# A nanobody against a strand and its neighbouring loops in a UPF0235 protein

This site on the bacterial UPF0235 protein DD641_09255 posed a mixed chemical problem. A glycine-rich strand and turn offered backbone to hydrogen-bond with but few side chains to grip, while a loop and a helix nearby presented hydrophobic groups. A nanobody had to accommodate both within a small area.

Target sequence: MKKSDSSRSSKYPFLSSTEHGIILKLYIQPAASKNEIAGMHGGRLKIKLISLPVEGAANKLLIEFLAKTLDIKKRVITILHGMKAREKSVKIEGVSAEHLGDKLKNLLSV

Starting nanobody: EVQLVESGGGLVQAGGSLRLSCVASGIDIDRLEMAWYRQPPGNERDWVATIQGRRPYYADSVKGRFTVSRDNAKNTLYLQMNSLEPEDTATYYCWDFSSNIWGQGTLVTVSS

Computed backbone of the complex, before any changes:
């Protein structure tokens, strides 16, 4: 019987599947001129945000940006780690790795 | 069609060195954001090193031992691995951010 490896279901290295959802590893750069996905930082997907140096504002904006950009509901996005840090991990529930991968492919294609 | 092909893996004793190569075709790697990952047996892929333009970044576990570099004339990404430890045993993959293409991997086994 073939064994399934959860890491094989994700093509992007910053996106991994778990039994409880999809994990995105992020690096947040605040005080940017616009909200955008801006490449990688140390194995994390770098996201620039137009955010004030107020802790809750950046997290709220991040969730809003991810929801809009990935075409998912805000309620399925949870910040697991890094609430007060630039290095953040978020969990996305109820959405397939294939859906997120397709959205990322379209966003990152040139 | 973009392709990445890793080579240079093998069996090496702890303390030894290896240099991995990742030859790209179908894409010019100059200034691209590319990375090395590794998958230890039975585990998930872990980030090892990234090069963005000429700027390298390293996981804490490999800092000071590994060096990522690029030779644009050969369209090749390198990973120089020094002071290897048994915990470095893994299949090593190169990856390109913009295309999201992975190589097929090259196995590195570090014996004690």
């Amino acid at each position: 019987m073939k064994k399934s490896d959860s890491s094989r279901s994700s093509k992007y290295p910053f996106l991994s599947s778990t039994e409880h959802g999809i994990i995105l590893k992020l690096y947040i750069q605040p005080a940017a001129s616009k909200n955008e996905i801006a490449g990688m930082h140390g194995g994390r997907l770098k996201i620039k945000l137009i955010s004030l140096p107020v802790e809750g504002a950046a997290n709220k904006l991040l969730i809003e940006f991810l929801a809009k950009t990935l075409d998912i509901k805000k309620r399925v996005i949870t910040i697991l780690h890094g609430m007060k840090a630039r290095e953040k991990s978020v969990k996305i529930e109820g959405v397939s790795a294939e859906h997120l991968g397709d959205k990322l492919k379209n966003l990152l294609s040139v | 069609e973009v392709q990445l092909v890793e080579s240079g893996g093998g069996l090496v004793q702890a303390g030894g060195s290896l240099r991995l190569s990742c030859v790209a075709s179908g894409i010019d790697i100059d200034r691209l954001e590319m990375a090395w990952y590794r998958q230890p047996p039975g585990n998930e892929r872990d980030w090892v090193a990234t090069i963005q333009g000429r700027r390298p970044y390293y996981a804490d576990s490999v800092k000071g031992r590994f060096t990522v570099s690029r030779d644009n004339a050969k369209n090749t990404l390198y990973l120089q691995m020094n002071s290897l430890e048994p915990e470095d045993t893994a299949t090593y993959y190169c990856w390109d951010f913009s295309s999201n293409i992975w190589g097929q991997g090259t196995l590195v086994t570090v014996s004690s």

Every structure and outcome here was computed, and no affinity was measured. Numbering runs sequentially along each chain rather than following an antibody scheme. Each round edited the baseline, the best design so far, and was compared with it.

At the outset, the nanobody's Trp95 and Phe97 in CDR3 packed around target Met40. Framework residues Tyr37 and Trp102 met target Pro13, and framework Trp47 lay against target Gly42 and Gly43.

## Round 1: asparagine at 28, methionine at 33, aspartate at 100

The nanobody received asparagine in place of Asp28 and methionine in place of Glu33 in CDR1, plus aspartate in place of Asn100 in CDR3. Asp28 had no steady contact, Glu33 lay against target Gly39 and Met40 and hydrogen-bonded to the latter's backbone, and Asn100 rested on target Tyr12. The modelled interaction got much weaker. No reliable pose emerged, and the edits' effects could not be separated.

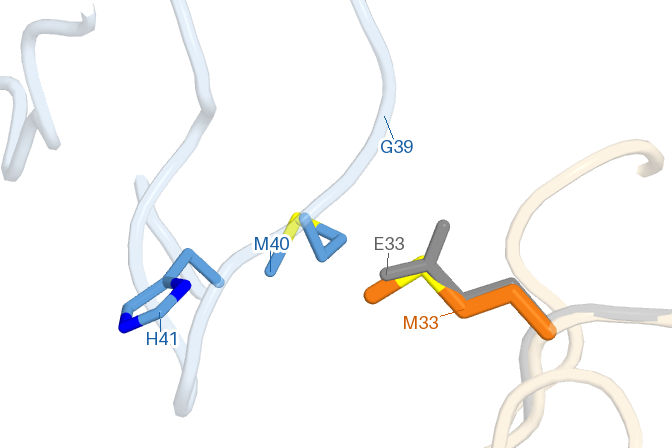
Methionine in place of Glu33, overlaid on the earlier pose near target Gly39, Met40 and His41, with the old side chain gray, the new one orange and target residues blue. Each close-up shows one of several predicted models, with close polar atoms joined by dashes; the discussion ignores those that don't recur across predictions.

## Round 2: aspartate at 100

Aspartate in place of Asn100, the neighbour of target Tyr12, was next tried alone. This was predicted to destabilize the complex severely, leaving no dependable pose. Aspartate keeps the shape but swaps a hydrogen-bond donor for a negative charge, which may be costly beside an aromatic ring.

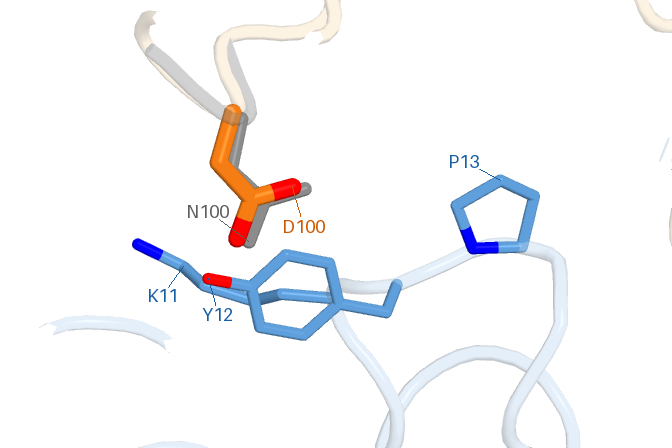
Aspartate in place of Asn100, overlaid on the earlier pose near target Lys11, Tyr12 and Pro13.

## Round 3: tyrosine at 33

Tyrosine in place of Glu33 altered the CDR1 contact with target Gly39 and Met40. The variant was predicted to bind worse, and its placement was uncertain. The ring may have been too bulky so close to the strand.

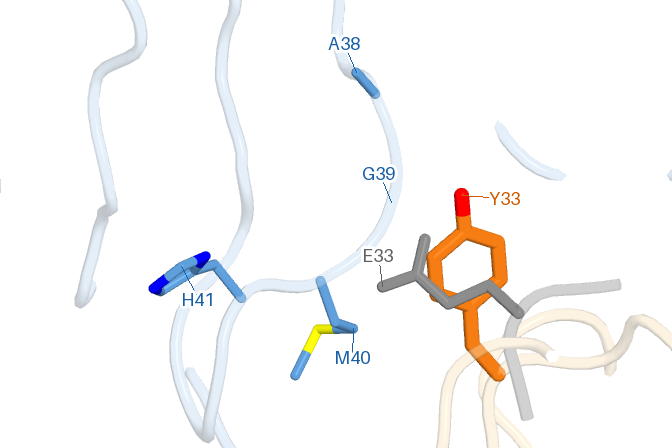
Tyrosine in place of Glu33, with target Ala38 through His41.

## Round 4: alanine at 32, aspartate at 57, glycine at 98

This round put alanine in place of Leu32 in CDR1, aspartate in place of Tyr57 in CDR2 and glycine in place of Ser98 in CDR3. Leu32 had no steady contact, Tyr57 grazed target His41 and Gly42, and Ser98 brushed target Leu108. The modelled interface improved greatly, and all three edits entered the baseline.

Ala32 and Asp57 made no lasting contact, while Gly98 lightly touched target Leu108 and Ser109. Smaller side chains may have let the loops settle, but the contacts did not explain the gain or single out an edit.

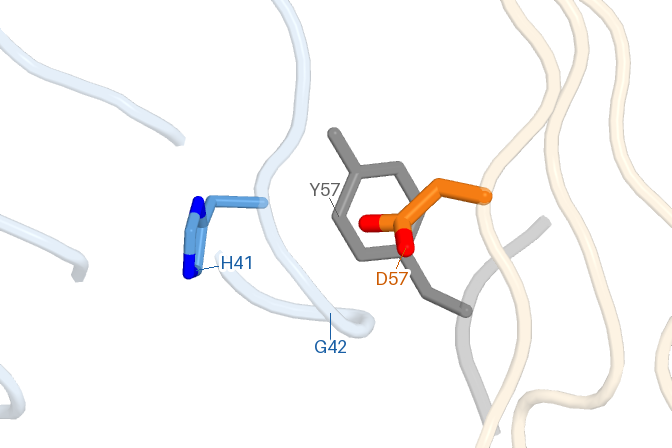
Aspartate in place of Tyr57, with target His41 and Gly42.

## Round 5: tyrosine at 97

Tyrosine in place of Phe97 added a hydroxyl to the ring that packed against target Gly39, Met40, Leu45 and Leu108. The modelled interaction became far weaker, with no trustworthy pose. That hydrophobic patch probably had neither room nor a partner for the hydroxyl.

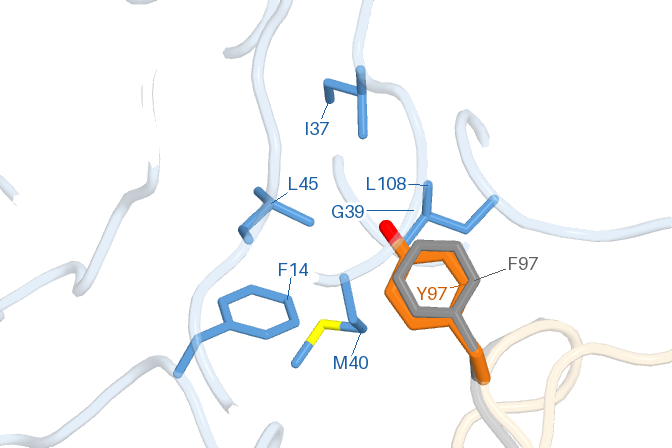
Tyrosine in place of Phe97, overlaid on the earlier pose near target Phe14, Met40, Leu45 and Leu108.

## Round 6: valine at 97

Valine in place of Phe97 put a smaller hydrophobic group at the same patch. Predicted binding was much worse, and the pose was again unresolved. Valine was probably too short to bridge target Met40, Leu45 and Leu108.

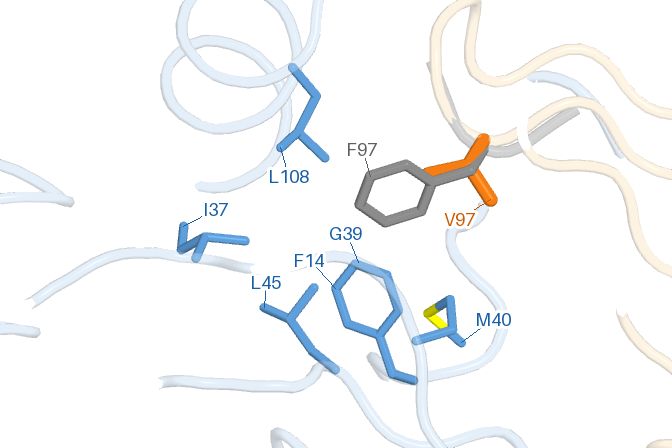
Valine in place of Phe97, overlaid on the earlier pose near target Phe14, Met40, Leu45 and Leu108.

## Round 7: tryptophan at 57, valine at 98, aspartate at 100

The edits were tryptophan in place of Asp57, which lacked steady contacts, valine in place of Gly98, which skimmed target Leu108 and Ser109, and aspartate in place of Asn100, beside target Tyr12. The modelled interface deteriorated sharply and gave no credible pose. Asp100 had been damaging alone, so the other edits could not be judged.

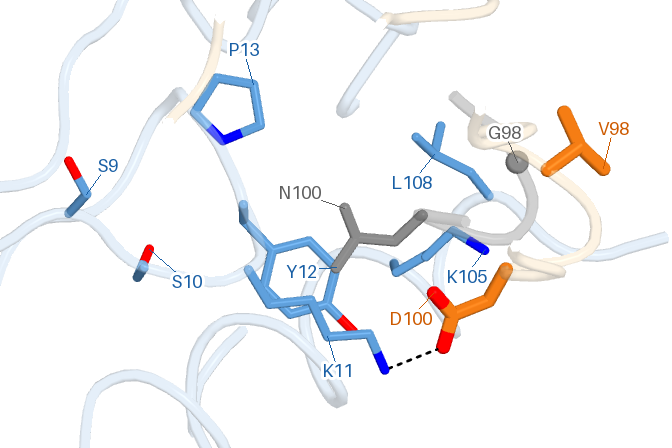
Aspartate in place of Asn100 and valine in place of Gly98, with target Tyr12, Lys105 and Leu108.

## Round 8: methionine at 33, tryptophan at 97, aspartate at 100

Methionine in place of Glu33 and tryptophan in place of Phe97 changed two contacts with target Met40, while aspartate in place of Asn100 changed the one with target Tyr12. Together they were predicted to destabilize the complex greatly. No reliable pose remained, and Asp100 could again have been enough to explain it.

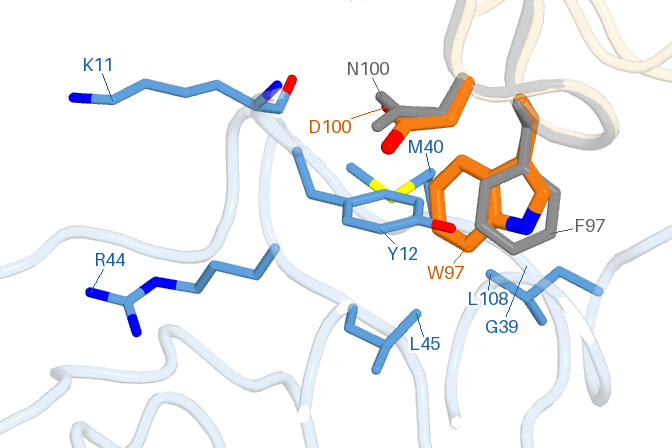
Tryptophan in place of Phe97 and aspartate in place of Asn100, overlaid on the earlier pose near target Tyr12, Met40 and Leu108.

## Round 9: leucine at 100

Leucine in place of Asn100 offered target Tyr12 a nonpolar neighbour of similar size. The modelled interaction got much weaker. Leu100 reached target Tyr12, Phe14, Leu104, Lys105 and Leu108, and the nanobody's Trp95 gained target Phe14, but the pose shifted. The added contacts apparently came with a poorer overall fit. Since aspartate also fared badly, the neutral amide itself seemed to matter.

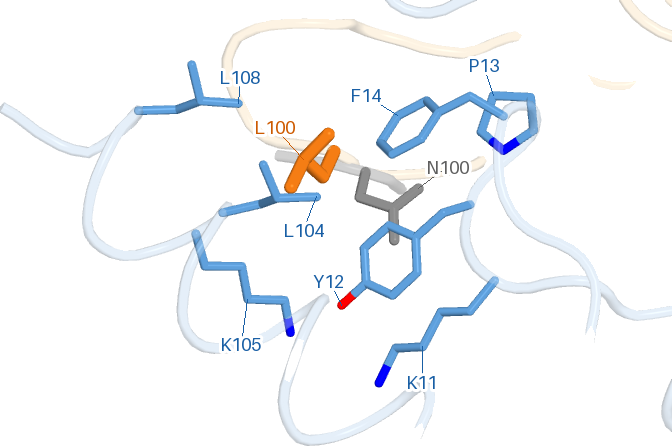
Leucine in place of Asn100, with target Tyr12, Phe14, Leu104, Lys105 and Leu108.

## Round 10: isoleucine at 33

Isoleucine in place of Glu33 replaced a residue that touched target Gly39 and hydrogen-bonded to the Met40 backbone. The modelled interface improved, and Ile33 joined the baseline.

Ile33 simply packed against target Met40, but CDR2 gained hydrogen bonds to the target backbone, from Thr50 to Gly42 and from Gln52 to Ala38 and Met40. A compact hydrophobic group, unlike tyrosine, may have suited the methionine while leaving CDR2 room to approach.

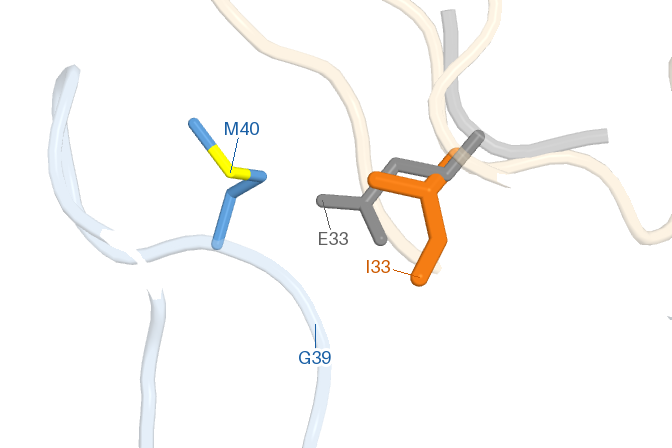
Isoleucine in place of Glu33, with target Gly39 and Met40.

## Round 11: threonine at 28, serine at 30, lysine at 52

Threonine in place of Asp28 and serine in place of Asp30 changed CDR1 residues without steady contacts. Lysine in place of Gln52 changed the partner of the target's Ala38 and Met40 backbone. This design was predicted to bind worse. None of the new residues held a contact, making the lost glutamine hydrogen bonds the likeliest cause, though that edit was not isolated.

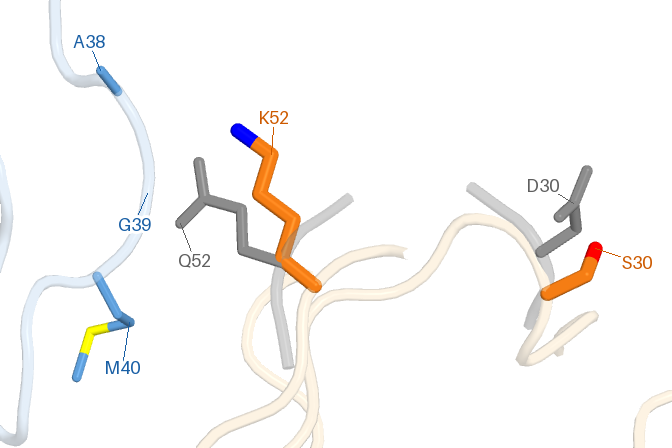
Lysine in place of Gln52 and serine in place of Asp30, with target Ala38, Gly39 and Met40.

## Round 12: tryptophan at 97

Tryptophan in place of Phe97 enlarged a ring that now touched target Phe14 as well as Gly39, Met40, Leu45 and Leu108. The modelled interaction got weaker. Trp97 gained target Ile37 and a hydrogen bond to the Leu108 backbone but lost Phe14. The larger ring apparently fitted the patch less well.

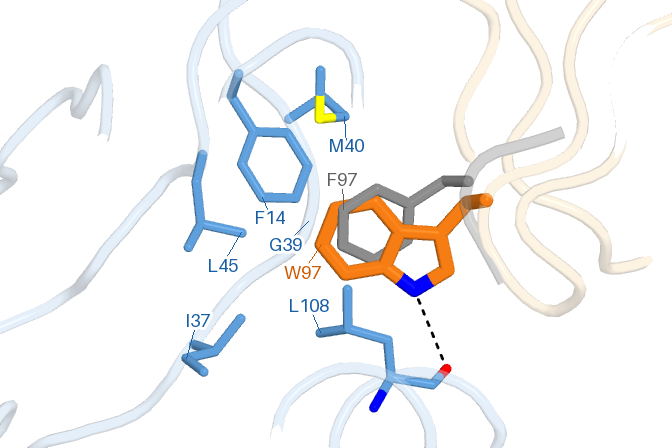
Tryptophan in place of Phe97, with target Phe14, Ile37, Met40, Leu45 and Leu108.

## Round 13: isoleucine at 56

Isoleucine in place of Pro56 changed a CDR2 residue with no steady target contact. The edit was predicted to stabilize the complex and was carried forward. Ile56 made no lasting contact either, but the nanobody's Thr50 now packed against target Met40, and its Asp57 against target Gly42. Releasing proline's backbone constraint may have let the loop sit closer.

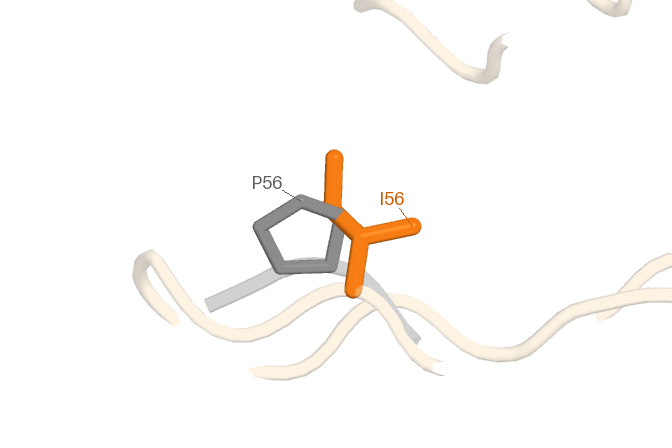
Isoleucine in place of Pro56, with no target residue near enough to draw.

## Round 14: lysine at 98

Lysine in place of Gly98 added a long side chain where the nanobody brushed target Leu108 and Ser109. Predicted binding was about the same, so glycine stayed. Lys98 only grazed those residues and target Val110, suggesting a position at the rim.

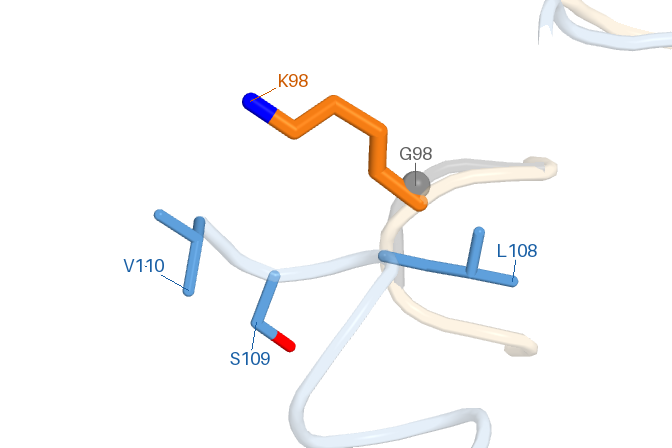
Lysine in place of Gly98, with target Leu108, Ser109 and Val110.

## Round 15: methionine at 57

Methionine in place of Asp57 replaced a residue that by now both packed against target Gly42 and hydrogen-bonded to its backbone. The modelled interface held steady, and the baseline stood. Met57 lost the bond but touched target His41 and Gly42, while the nanobody's Thr50 shifted its packing from target Met40 to Gly42. These changes seemed to cancel.

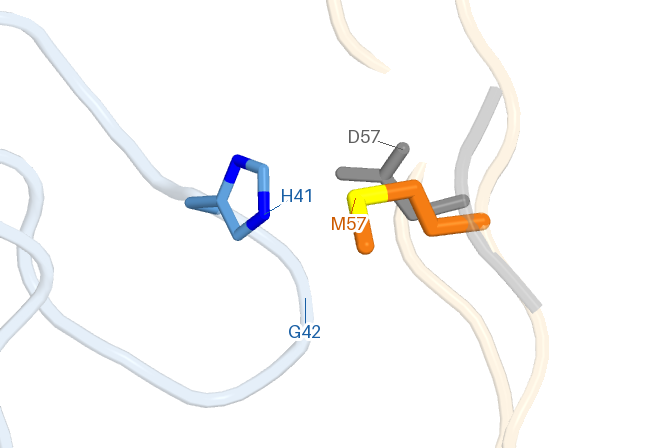
Methionine in place of Asp57, with target His41 and Gly42.

## Round 16: histidine at 57

Histidine in place of Asp57 tested the same contact with target Gly42. The modelled interaction was essentially unchanged, and aspartate remained. His57 kept the hydrogen bond and added packing against target His41, with the same shift of Thr50. Evidently this position did not require a negative charge.

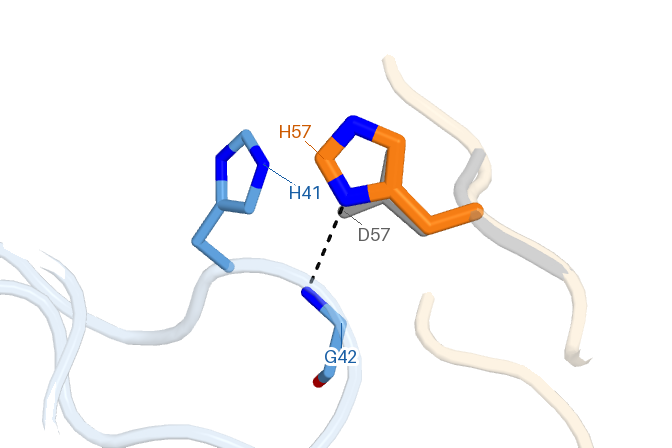
Histidine in place of Asp57, with target His41 and Gly42.

## Round 17: isoleucine at 34

Isoleucine in place of Met34 altered a CDR1 residue without steady contacts. It was predicted to leave the complex about as stable and was not kept. Ile34 stayed off the target, probably facing the nanobody's core. A new hydrogen bond from the nanobody's Asn100 to the target's Ser10 backbone brought no evident benefit.

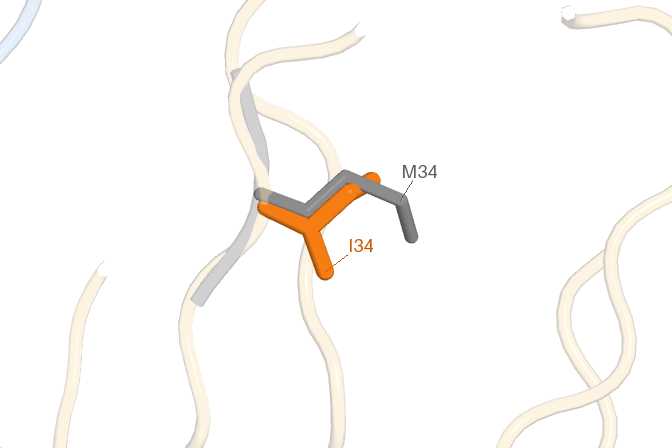
Isoleucine in place of Met34, with no target residue within drawing range.

## Round 18: asparagine at 57, isoleucine at 97, lysine at 100

This round combined asparagine in place of Asp57, at target Gly42, isoleucine in place of Phe97, in the hydrophobic patch, and lysine in place of Asn100, which rested on target Tyr12 and now hydrogen-bonded to the Arg8 backbone. The modelled interface deteriorated drastically, leaving no dependable pose. Earlier rounds cast suspicion on positions 97 and 100 without apportioning blame.

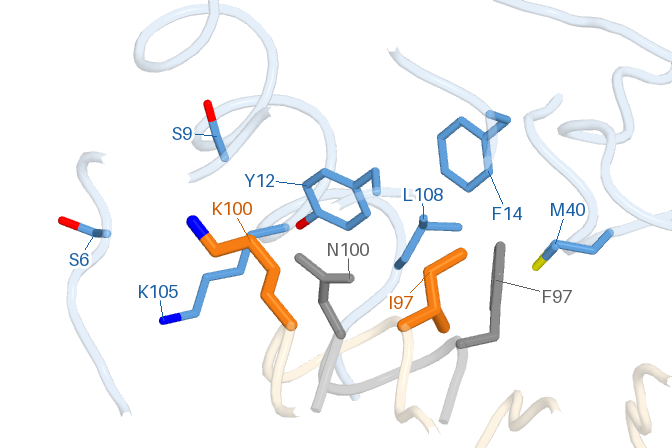
Isoleucine in place of Phe97 and lysine in place of Asn100, with target Tyr12, Phe14, Met40 and Leu108.

## Round 19: glutamine at 33

Glutamine in place of Ile33 put a polar group where isoleucine packed against target Met40. The variant was predicted to bind far worse. Gln33 hydrogen-bonded to the Met40 backbone, as glutamate once had, but lost the packing. Compact nonpolar contact seemed worth more here than that bond.

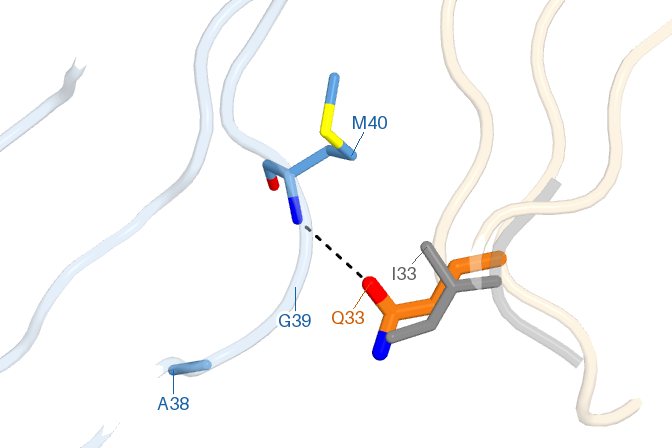
Glutamine in place of Ile33, with target Ala38, Gly39 and Met40.

## The final design

The best design came from round 13 and carried Ala32, Ile33, Ile56, Asp57 and Gly98. It had a confidently modelled interface and was predicted to bind far better than the start.

Final nanobody: EVQLVESGGGLVQAGGSLRLSCVASGIDIDRAIMAWYRQPPGNERDWVATIQGRRIDYADSVKGRFTVSRDNAKNTLYLQMNSLEPEDTATYYCWDFGSNIWGQGTLVTVSS

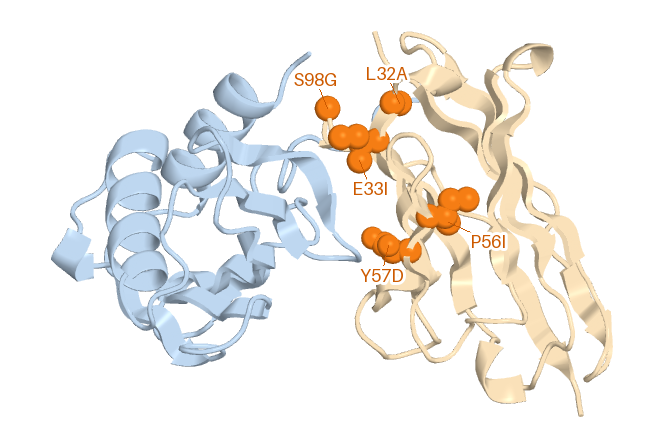
The final complex, with the target pale blue, the nanobody pale orange and side chains differing from the start as orange spheres.

## What this target wants from a binder

The predictions favored hydrophobic packing around target Met40, edged by hydrogen bonds to the target backbone. On the nanobody, that meant compact, nonpolar isoleucine at 33, phenylalanine at 97, and asparagine's neutral amide at 100, against target Tyr12. Thr50 and Gln52 bonded to the strand and turn, aided perhaps by isoleucine rather than proline at 56. The nanobody's Tyr37, Trp47, Trp95 and Trp102 supplied aromatic contacts and its Arg55 bonded to target His41, though none was varied.

There was some latitude at the rim, where position 57 accepted aspartate, methionine or histidine, and 98 glycine or lysine. The predictions argued against polar or bulky residues at 33, a smaller, larger or hydroxylated side chain at 97, aspartate or leucine at 100, and probably lysine at 52. Extra contacts were no advantage in these models when they came with a displaced pose.